An arginine near the end of the target's chain stands apart at this site, reaching in from a loop to join a mostly helical surface. The target is a nucleic acid/nucleotide deaminase of a polymorphic toxin system from Stackebrandtia albiflava, possibly just one domain of it.

Target sequence: MGAALTPDEIADYLALLGTRDTKTRGAWIENGQLVEIISGRHDLAYEQAINYWRVGWQHHYPTVRGWQGDLATHAEVKAAIQMGWEGTSNRHRTMVINHAGGPCGGDLGCQDYLDTFIPPGCSLTVYYPGGYRIFGGRER

Starting design, a 71-residue minibinder with three helices: QSEFERRYLKEWKGMSPEQRKEMAEMFFRMFEFIMKVNRKYGLTEEQLRKLFKYMQDYMLEVMKKLLKADQ

Backbone model:
């Protein structure tokens, strides 16, 4: 529930996060420090994101298929799953990603579906070079 | 695509909208329970994987029973 970061503050955190290689990098912002969230497959957050959506949310979206695997590799989705691991003790988290366009766009992207990975009553603020977005958890 | 995903999709196609909703509600309750256990005891990643595997196996068995009961 912090105030929005200024462009200079975002730039400082992005410098600490480092440059993008083949994948978007993301990190929690906590007490002025970054904790990097590893994107990619085969970690617990990846596996949980797949199951969380397939079993928990798929019934609301019967025609949506196939994309959950790609989203589950994204740092934003892994952050949202990790919020579930923390429960209500840390309901409002902030992160930075080094993708200039922000959370992934296009059909079936994080811009439309990140909120389904965030627990109800929680929020995730995602800072990026172009600004920020606040995602609130969708009621089930 | 994992073996769980392939099996889940097969069973899911046979379920009614009401059954799918019931499975989702059960999933969220079990997921929240596992997370409470993790917060209290600080489980390792391997322990969490094992608990989620048990949950996944249980969910698949419930789906199979629901589909057989409709025969």
């Amino acid at each position: 529930m912090g105030a929005a970061l200024t462009p200079d503050e975002i730039a400082d955190y992005l410098a600490l996060l480092g440059t993008r290689d083949t994948k978007t990098r993301g990190a929690w912002i906590e007490n002025g420090q970054l904790v990097e969230i590893i994107s990619g497959r085969h970690d617990l957050a990846y596996e949980q994101a797949i199951n969380y959506w397939r079993v928990g949310w798929q019934h609301h979206y019967p025609t949506v298929r196939g994309w959950q695997g790609d989203l589950a590799t994204h740092a934003e989705v892994k952050a949202a799953i990790q919020m579930g691991w923390e429960g209500t003790s840390n309901r409002h988290r902030t992160m930075v990603i080094n993708h200039a366009g922000g959370p992934c766009g296009g059909d079936l992207g994080c811009q439309d579906y990140l909120d389904t990975f965030i627990p109800p009553g929680c929020s995730l603020t995602v800072y990026y070079p172009g600004g920020y977005r606040i995602f609130g958890g969708r009621e089930r | 695509q994992s073996e769980f995903e392939r099996r889940y999709l097969k069973e899911w196609k046979g379920m009614s909208p009401e059954q799918r909703k019931e499975m989702a509600e059960m999933f969220f309750r079990m997921f929240e329970f596992i997370m409470k256990v993790n917060r209290k005891y600080g489980l390792t990643e391997e322990q969490l994987r094992k608990l989620f595997k048990y949950m996944q196996d249980y969910m698949l068995e419930v789906m199979k029973k629901l589909l057989k009961a409709d025969q």

That arginine is the target's Arg140. Each variant below carries replacements in the binder and is compared with the incumbent, the best design so far. All structures, and all gains or losses in binding, are computed rather than measured.

## Positions 2 and 32

How does Ser2Thr + Glu32Leu affect the predicted favourability of binding? It drops sharply, and the variant has no reliable pose. Ser2, in a loop, makes no lasting target contact, but Glu32 on helix 2 forms a salt bridge with the target's Arg140. Leucine cannot pair with a charge, which makes it the likelier cause, though this variant cannot separate the two.

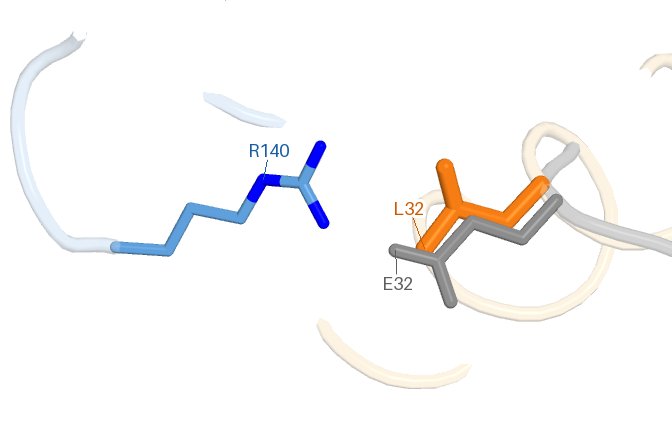
Glu32Leu laid onto the earlier pose near target Arg140, with the old side chain gray, the new one orange and target residues blue. Each close-up shows one of several predicted models, with close polar atoms joined by dashes; the discussion ignores those that don't recur across predictions.

## Position 35

Does Met35Gln improve predicted binding? No, it is a large regression, with no convincing placement on the target. Met35 on helix 2 lies against the target's Gly84 and Trp85. Glutamine is similar in length but ends in a polar amide, which may fit that spot poorly.

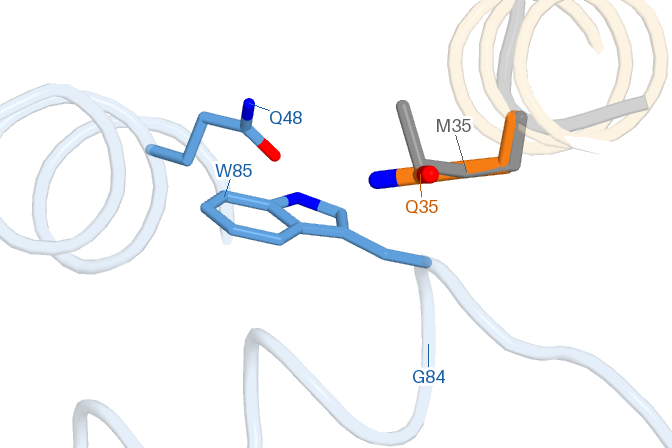
Met35Gln laid onto the earlier pose, with target Gln48, Gly84 and Trp85.

## Position 28

Is Phe28Ile good or bad for modelled binding? Very bad, and the pose becomes uncertain. From helix 2, Phe28 touches the target's Tyr52, Gly56, Trp57 and Arg140. Isoleucine is also hydrophobic, but being shorter and branched, it probably cannot cover the same surface as a flat ring.

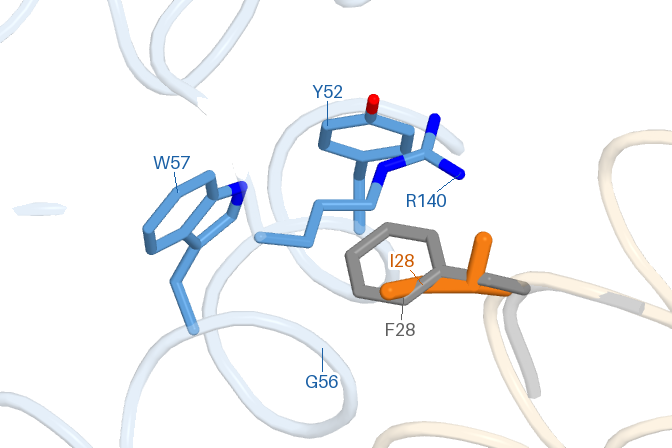
Phe28Ile laid onto the earlier pose, with target Tyr52, Gly56, Trp57 and Arg140.

## Positions 28, 39 and 45

Does Phe28Gln + Arg39His + Glu45Lys help or harm predicted binding? It harms it greatly, leaving no dependable pose. Besides removing the Phe28 ring, it shortens Arg39, which reaches from helix 2 to the target's Glu86 and Gly87. It also reverses the charge of Glu45, which rests on target Leu44 from helix 3. Any of the three could contribute.

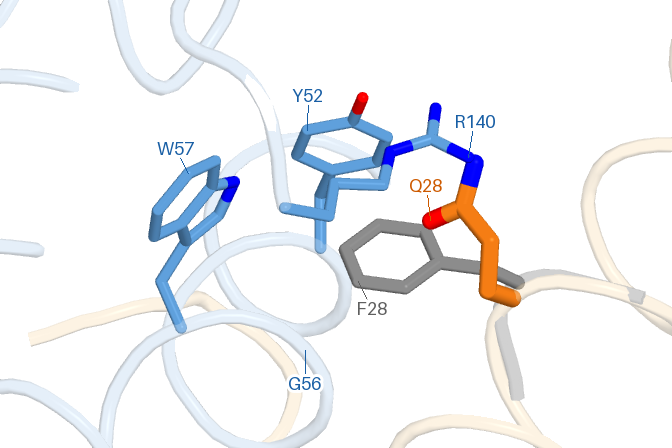
Phe28Gln laid onto the earlier pose, with target Tyr52, Gly56, Trp57 and Arg140.

## Positions 8, 12 and 35

Does Tyr8Asp + Trp12His + Met35Asp strengthen or weaken the modelled complex? It weakens it severely, and no clear arrangement emerges. On helix 1, Tyr8 covers the target's Arg54 and Val55, and Trp12 meets its Gln58. Shrinking both rings while putting a charge beside target Trp85 plausibly costs too much nonpolar packing.

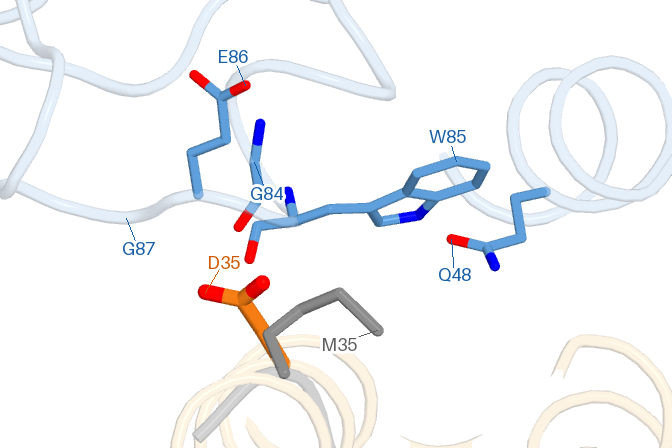
Met35Asp laid onto the earlier pose, with target Gln48, Gly84, Trp85, Glu86 and Gly87.

## Position 31

Is Phe31Trp predicted to bind worse than the incumbent? No, it binds better in the model and becomes the incumbent. Phe31 on helix 2 touches only the target's Tyr52, whereas tryptophan also reaches its Gln48 and Ile81. The larger ring system seems to fill available room, outweighing a lost contact between the binder's Leu9 and target Arg54.

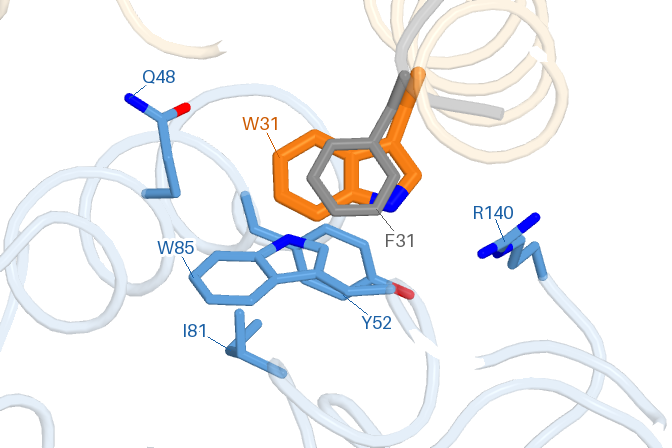
Phe31Trp with target Gln48, Tyr52, Ile81, Trp85 and Arg140.

## Position 28

What does Phe28Asn do to the computed favourability of binding? It lowers it steeply, and the binder cannot be placed reliably. A small polar amide is presumably a poor substitute for a ring lying among the target's Tyr52, Gly56, Trp57 and Arg140.

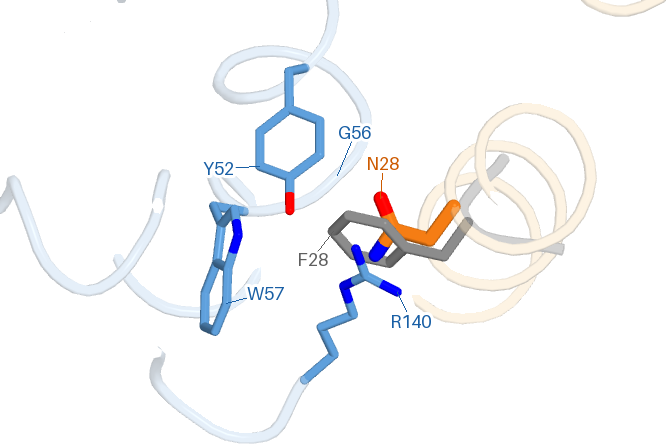
Phe28Asn laid onto the earlier pose, with target Tyr52, Gly56, Trp57 and Arg140.

## Position 24

Is Ala24Tyr an improvement in predicted binding? No, it is a major regression. Ala24 on helix 2 sits against the target's Gly56 and His59. Tyrosine keeps both and adds His60, but the binder's Trp12 loses target Val55 and its Lys21 loses target His59. The bulky ring may wedge neighbouring surfaces apart, so an added contact need not be a gain.

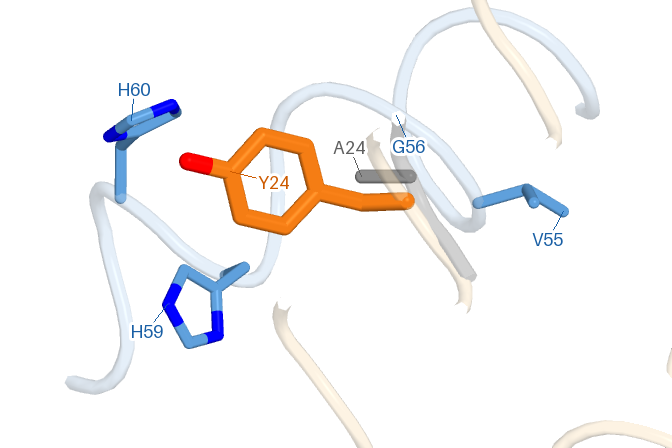
Ala24Tyr with target Val55, Gly56, His59 and His60.

## Position 39

Good or bad for predicted binding: Arg39Ala? Very bad, with no trustworthy pose. In the incumbent, Arg39 hydrogen-bonds to the backbone of target Gly84 and lies along Trp85, Glu86 and Gly87. Alanine has neither the reach nor the side-chain hydrogen-bond donors, so an anchor is probably lost.

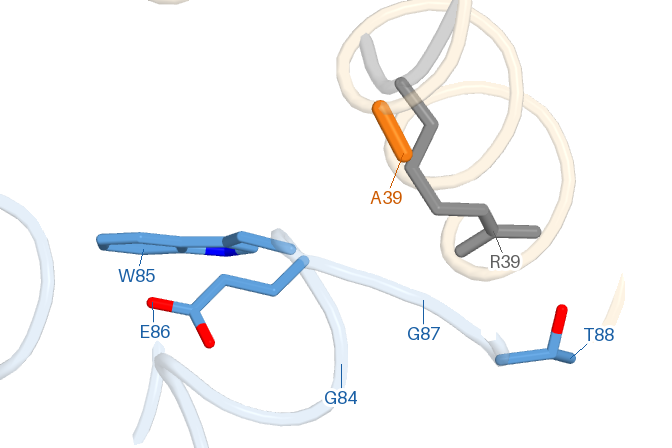
Arg39Ala laid onto the earlier pose, with target Gly84, Trp85, Glu86, Gly87 and Thr88.

## Positions 12 and 28

Does Trp12Tyr + Phe28Gln help or harm binding in the model? It does great harm, and the pose is left in doubt. Trp12, now touching the target's Val55 and Gln58, becomes a smaller aromatic, while position 28 loses its ring altogether. Earlier results point to position 28, although Trp12Tyr is not tested alone.

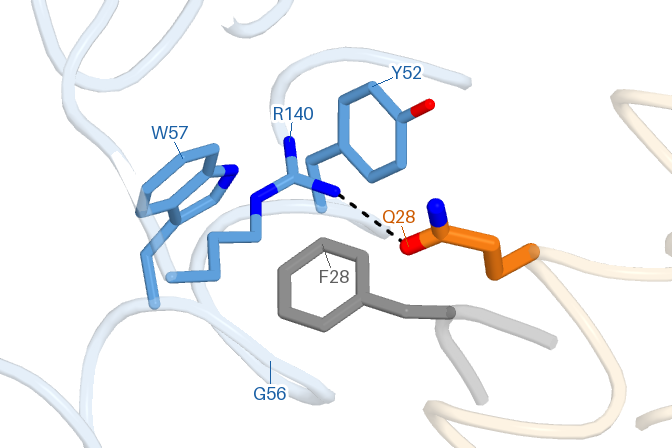
Phe28Gln with target Tyr52, Gly56, Trp57 and Arg140.

## Positions 5, 39 and 56

Is the predicted complex stronger or weaker with Glu5Val + Arg39Ser + Gln56Leu? Much weaker, with no settled pose. Valine cannot keep the salt bridge from Glu5 on helix 1 to target Arg54, and serine is probably too short to reach the backbone of target Gly84. The binder's Gln56 on helix 3 only grazes target Gln48 and Asn51, so the other two replacements look more suspect.

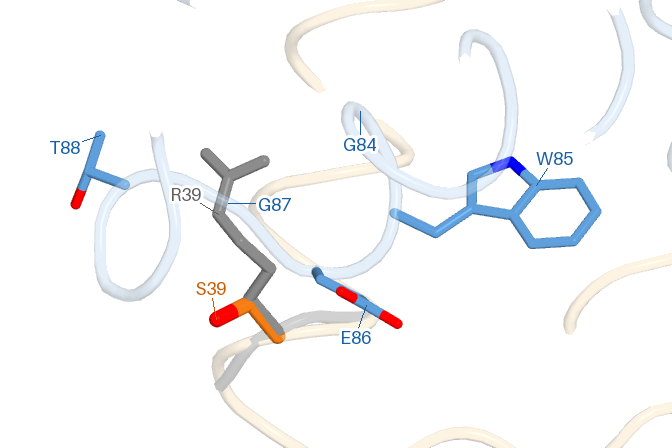
Arg39Ser laid onto the earlier pose, with target Gly84, Trp85, Glu86, Gly87 and Thr88.

## Position 32

Is Glu32Leu alone worse than the incumbent in predicted binding? Yes, far worse, again without a reliable pose. This replacement is therefore damaging without Ser2Thr, most likely because the target's Arg140 loses its negative partner.

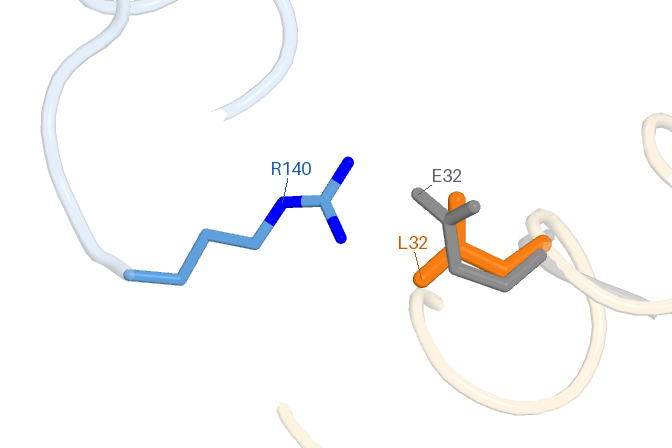
Glu32Leu laid onto the earlier pose, with target Arg140.

## Positions 1, 27 and 31

How does Gln1Trp + Phe27Ile + Trp31Gln change the predicted favourability of binding? It falls heavily, and placement is uncertain. Gln1 has no regular target contact. On helix 2, however, Phe27 covers the target's Tyr52, Val55 and Gly56, and Trp31 covers its Gln48, Tyr52 and Ile81. Removing both rings probably strips much of the packing around Tyr52.

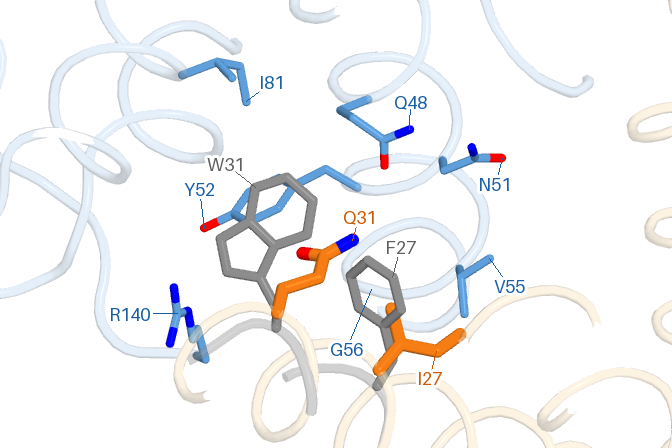
Trp31Gln and Phe27Ile laid onto the earlier pose, with target Gln48, Asn51, Tyr52, Val55, Gly56, Ile81 and Arg140.

## Position 28

Does Phe28Ile improve modelled binding now that Trp31 is present? No, it remains a large regression with an unresolved pose. The bigger neighbour apparently cannot make up for the ring that spans the target's Tyr52, Gly56, Trp57 and Arg140.

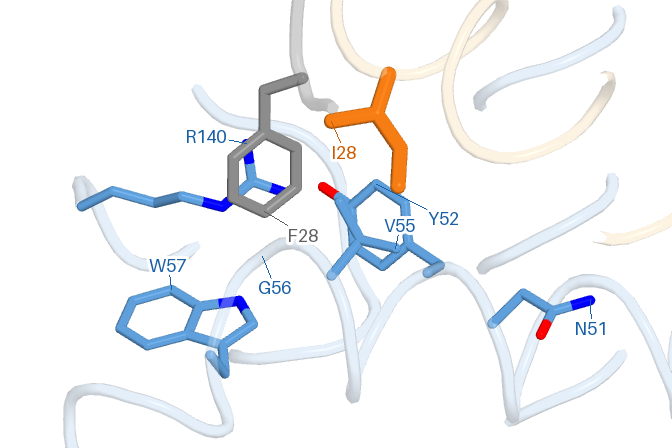
Phe28Ile with target Asn51, Tyr52, Val55, Gly56, Trp57 and Arg140.

## Positions 11 and 32

Is Glu11Tyr + Glu32Asp good or bad for predicted binding? Good, and both replacements enter the incumbent. Asp32 is shorter than glutamate but keeps the salt bridge with target Arg140. Position 11 on helix 1 has no sustained target contact before or after.

Elsewhere, the binder's Phe4 gains target Asn51, its Met59 gains target Val55, and its Trp12 trades target Val55 for His59. A small resettling may be responsible, but the contacts do not show which replacement helps.

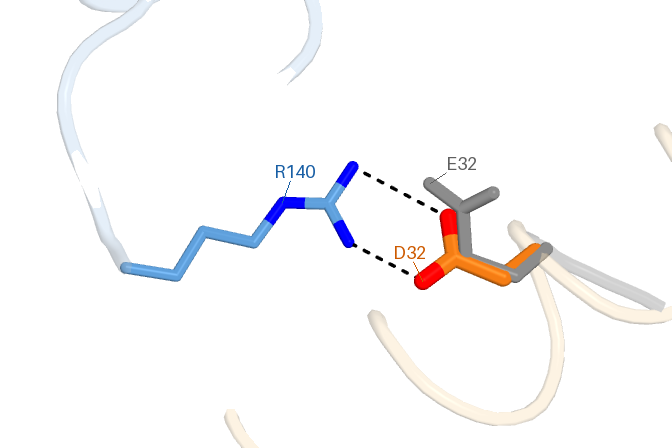
Glu32Asp with target Arg140.

## Positions 28, 30 and 32

Does Phe28Ile + Met30Lys + Asp32Leu help or harm computed binding? It harms it badly, and no credible pose remains. The target's Arg140 loses both the ring beside it and its salt-bridge partner. Met30 on helix 2 does not consistently touch the target, and any effect of lysine there is masked.

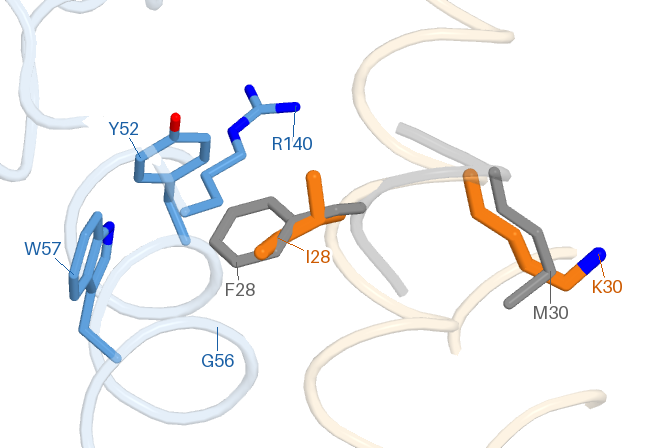
Phe28Ile and Met30Lys laid onto the earlier pose, with target Tyr52, Gly56, Trp57 and Arg140.

## Positions 9, 25 and 35

Does Leu9Phe + Glu25Asp + Met35Asn strengthen or weaken the predicted complex? It strengthens it, and all three are carried forward. On helix 1, Leu9 only brushes the target's Arg54, while Phe9 lies against both Arg54 and Gln58. Position 25 on helix 2 makes no lasting target contact with either side chain.

Asn35 gives up target Gly84 but keeps Trp85, and the binder's Arg39 gains a hydrogen bond to that tryptophan's backbone. The binder's Glu5 loses its contact with target Ile50. Polarity alone evidently cannot explain the earlier Met35Gln result, and the shorter amide may leave Arg39 more room. No single replacement can be credited.

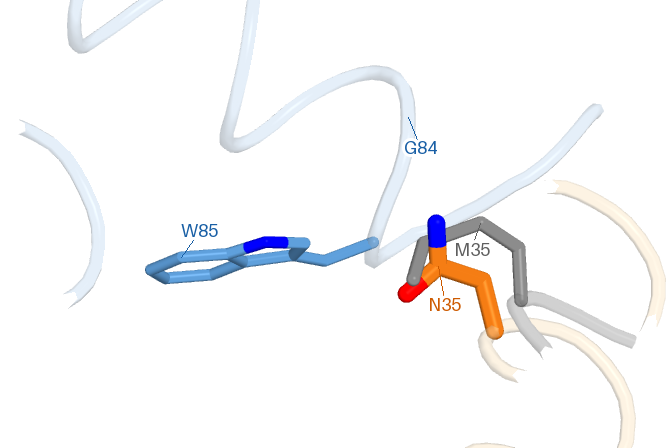
Met35Asn with target Gly84 and Trp85.

## Positions 8, 32 and 39

Is Tyr8Val + Asp32Ile + Arg39Leu expected to bind worse than the incumbent? Yes, much worse, with no dependable placement. Tyr8 loses the ring that rests on target Val55. The nonpolar side chains at 32 and 39 can form neither the salt bridge to target Arg140 nor the hydrogen bonds to the backbone of target Gly84 and Trp85. These losses probably add up.

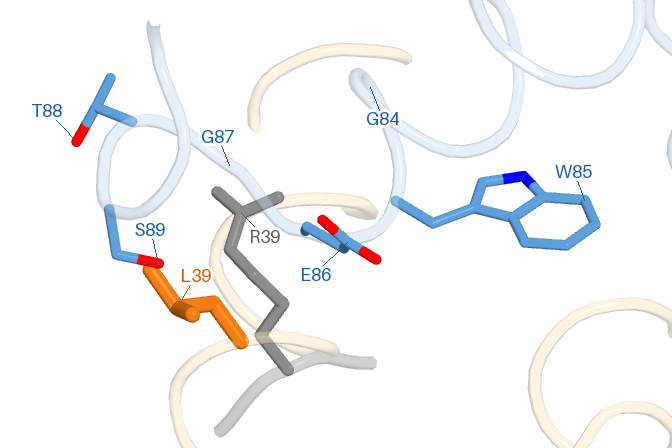
Arg39Leu with target Gly84, Trp85, Glu86, Gly87, Thr88 and Ser89.

## Position 28

How does Phe28Ile affect the predicted favourability of binding in this incumbent? It goes down sharply, though this time a pose is available to inspect. Ile28 keeps the target's Tyr52, Gly56 and Trp57 but misses Arg140, and the binder shifts.

The binder's Phe9 and Trp12 both lose target Gln58, and its Phe27 loses target Gly56. New contacts appear from Phe9 to target Val55 and from Phe27 to target Asn51, along with a hydrogen bond from Asp25 to target His60, but they do not compensate. The Phe28 ring thus seems to help position the whole binder.

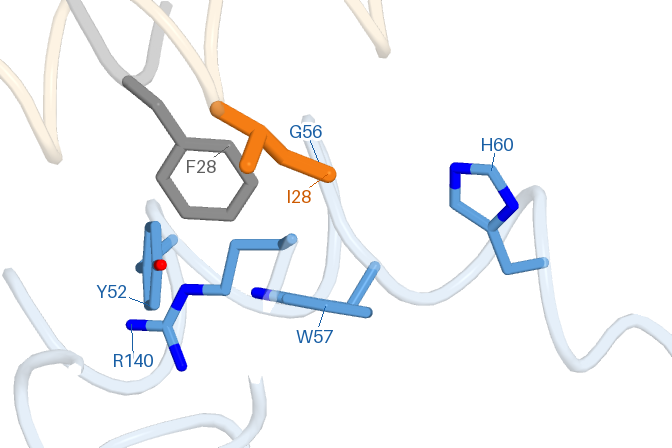
Phe28Ile with target Tyr52, Gly56, Trp57, His60 and Arg140.

## What the target wants

The best design carries Leu9Phe + Glu11Tyr + Glu25Asp + Phe31Trp + Glu32Asp + Met35Asn. It is predicted to bind far better than the starting design, and its interface is modelled with confidence.

Final sequence: QSEFERRYFKYWKGMSPEQRKEMADMFFRMWDFINKVNRKYGLTEEQLRKLFKYMQDYMLEVMKKLLKADQ

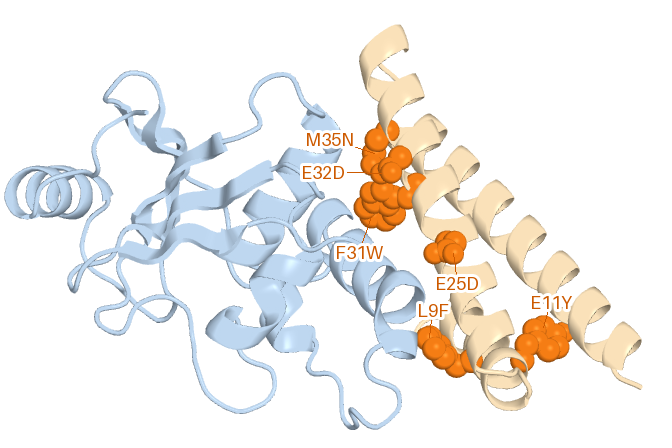
The whole final complex, with the target pale blue, the binder pale orange and side chains that differ from the start as orange spheres.

The predictions favour an aromatic cluster on helix 2 around the target's Tyr52: phenylalanine at 28, tryptophan at 31 and, less directly tested, phenylalanine at 27. They also favour a small residue at 24, an acid at 32 facing target Arg140, and arginine at 39 to hydrogen-bond with the backbone of target Gly84 and Trp85. Position 35 accommodates methionine or, with its accompanying replacements, asparagine.

The supporting contacts are less well tested. Helix 1 pairs Glu5 with target Arg54 and lays aromatics at 4, 8, 9 and 12 over target Arg54, Val55, Gln58 and His59. Helix 3 packs against target Leu44 and Gln48, with Arg49 forming a salt bridge to target Glu47.

The predictions argue against trading the ring at 28 for a branched or polar side chain, putting a bulky residue at 24, making 32 nonpolar, placing glutamine at 35, or shortening the arginine at 39.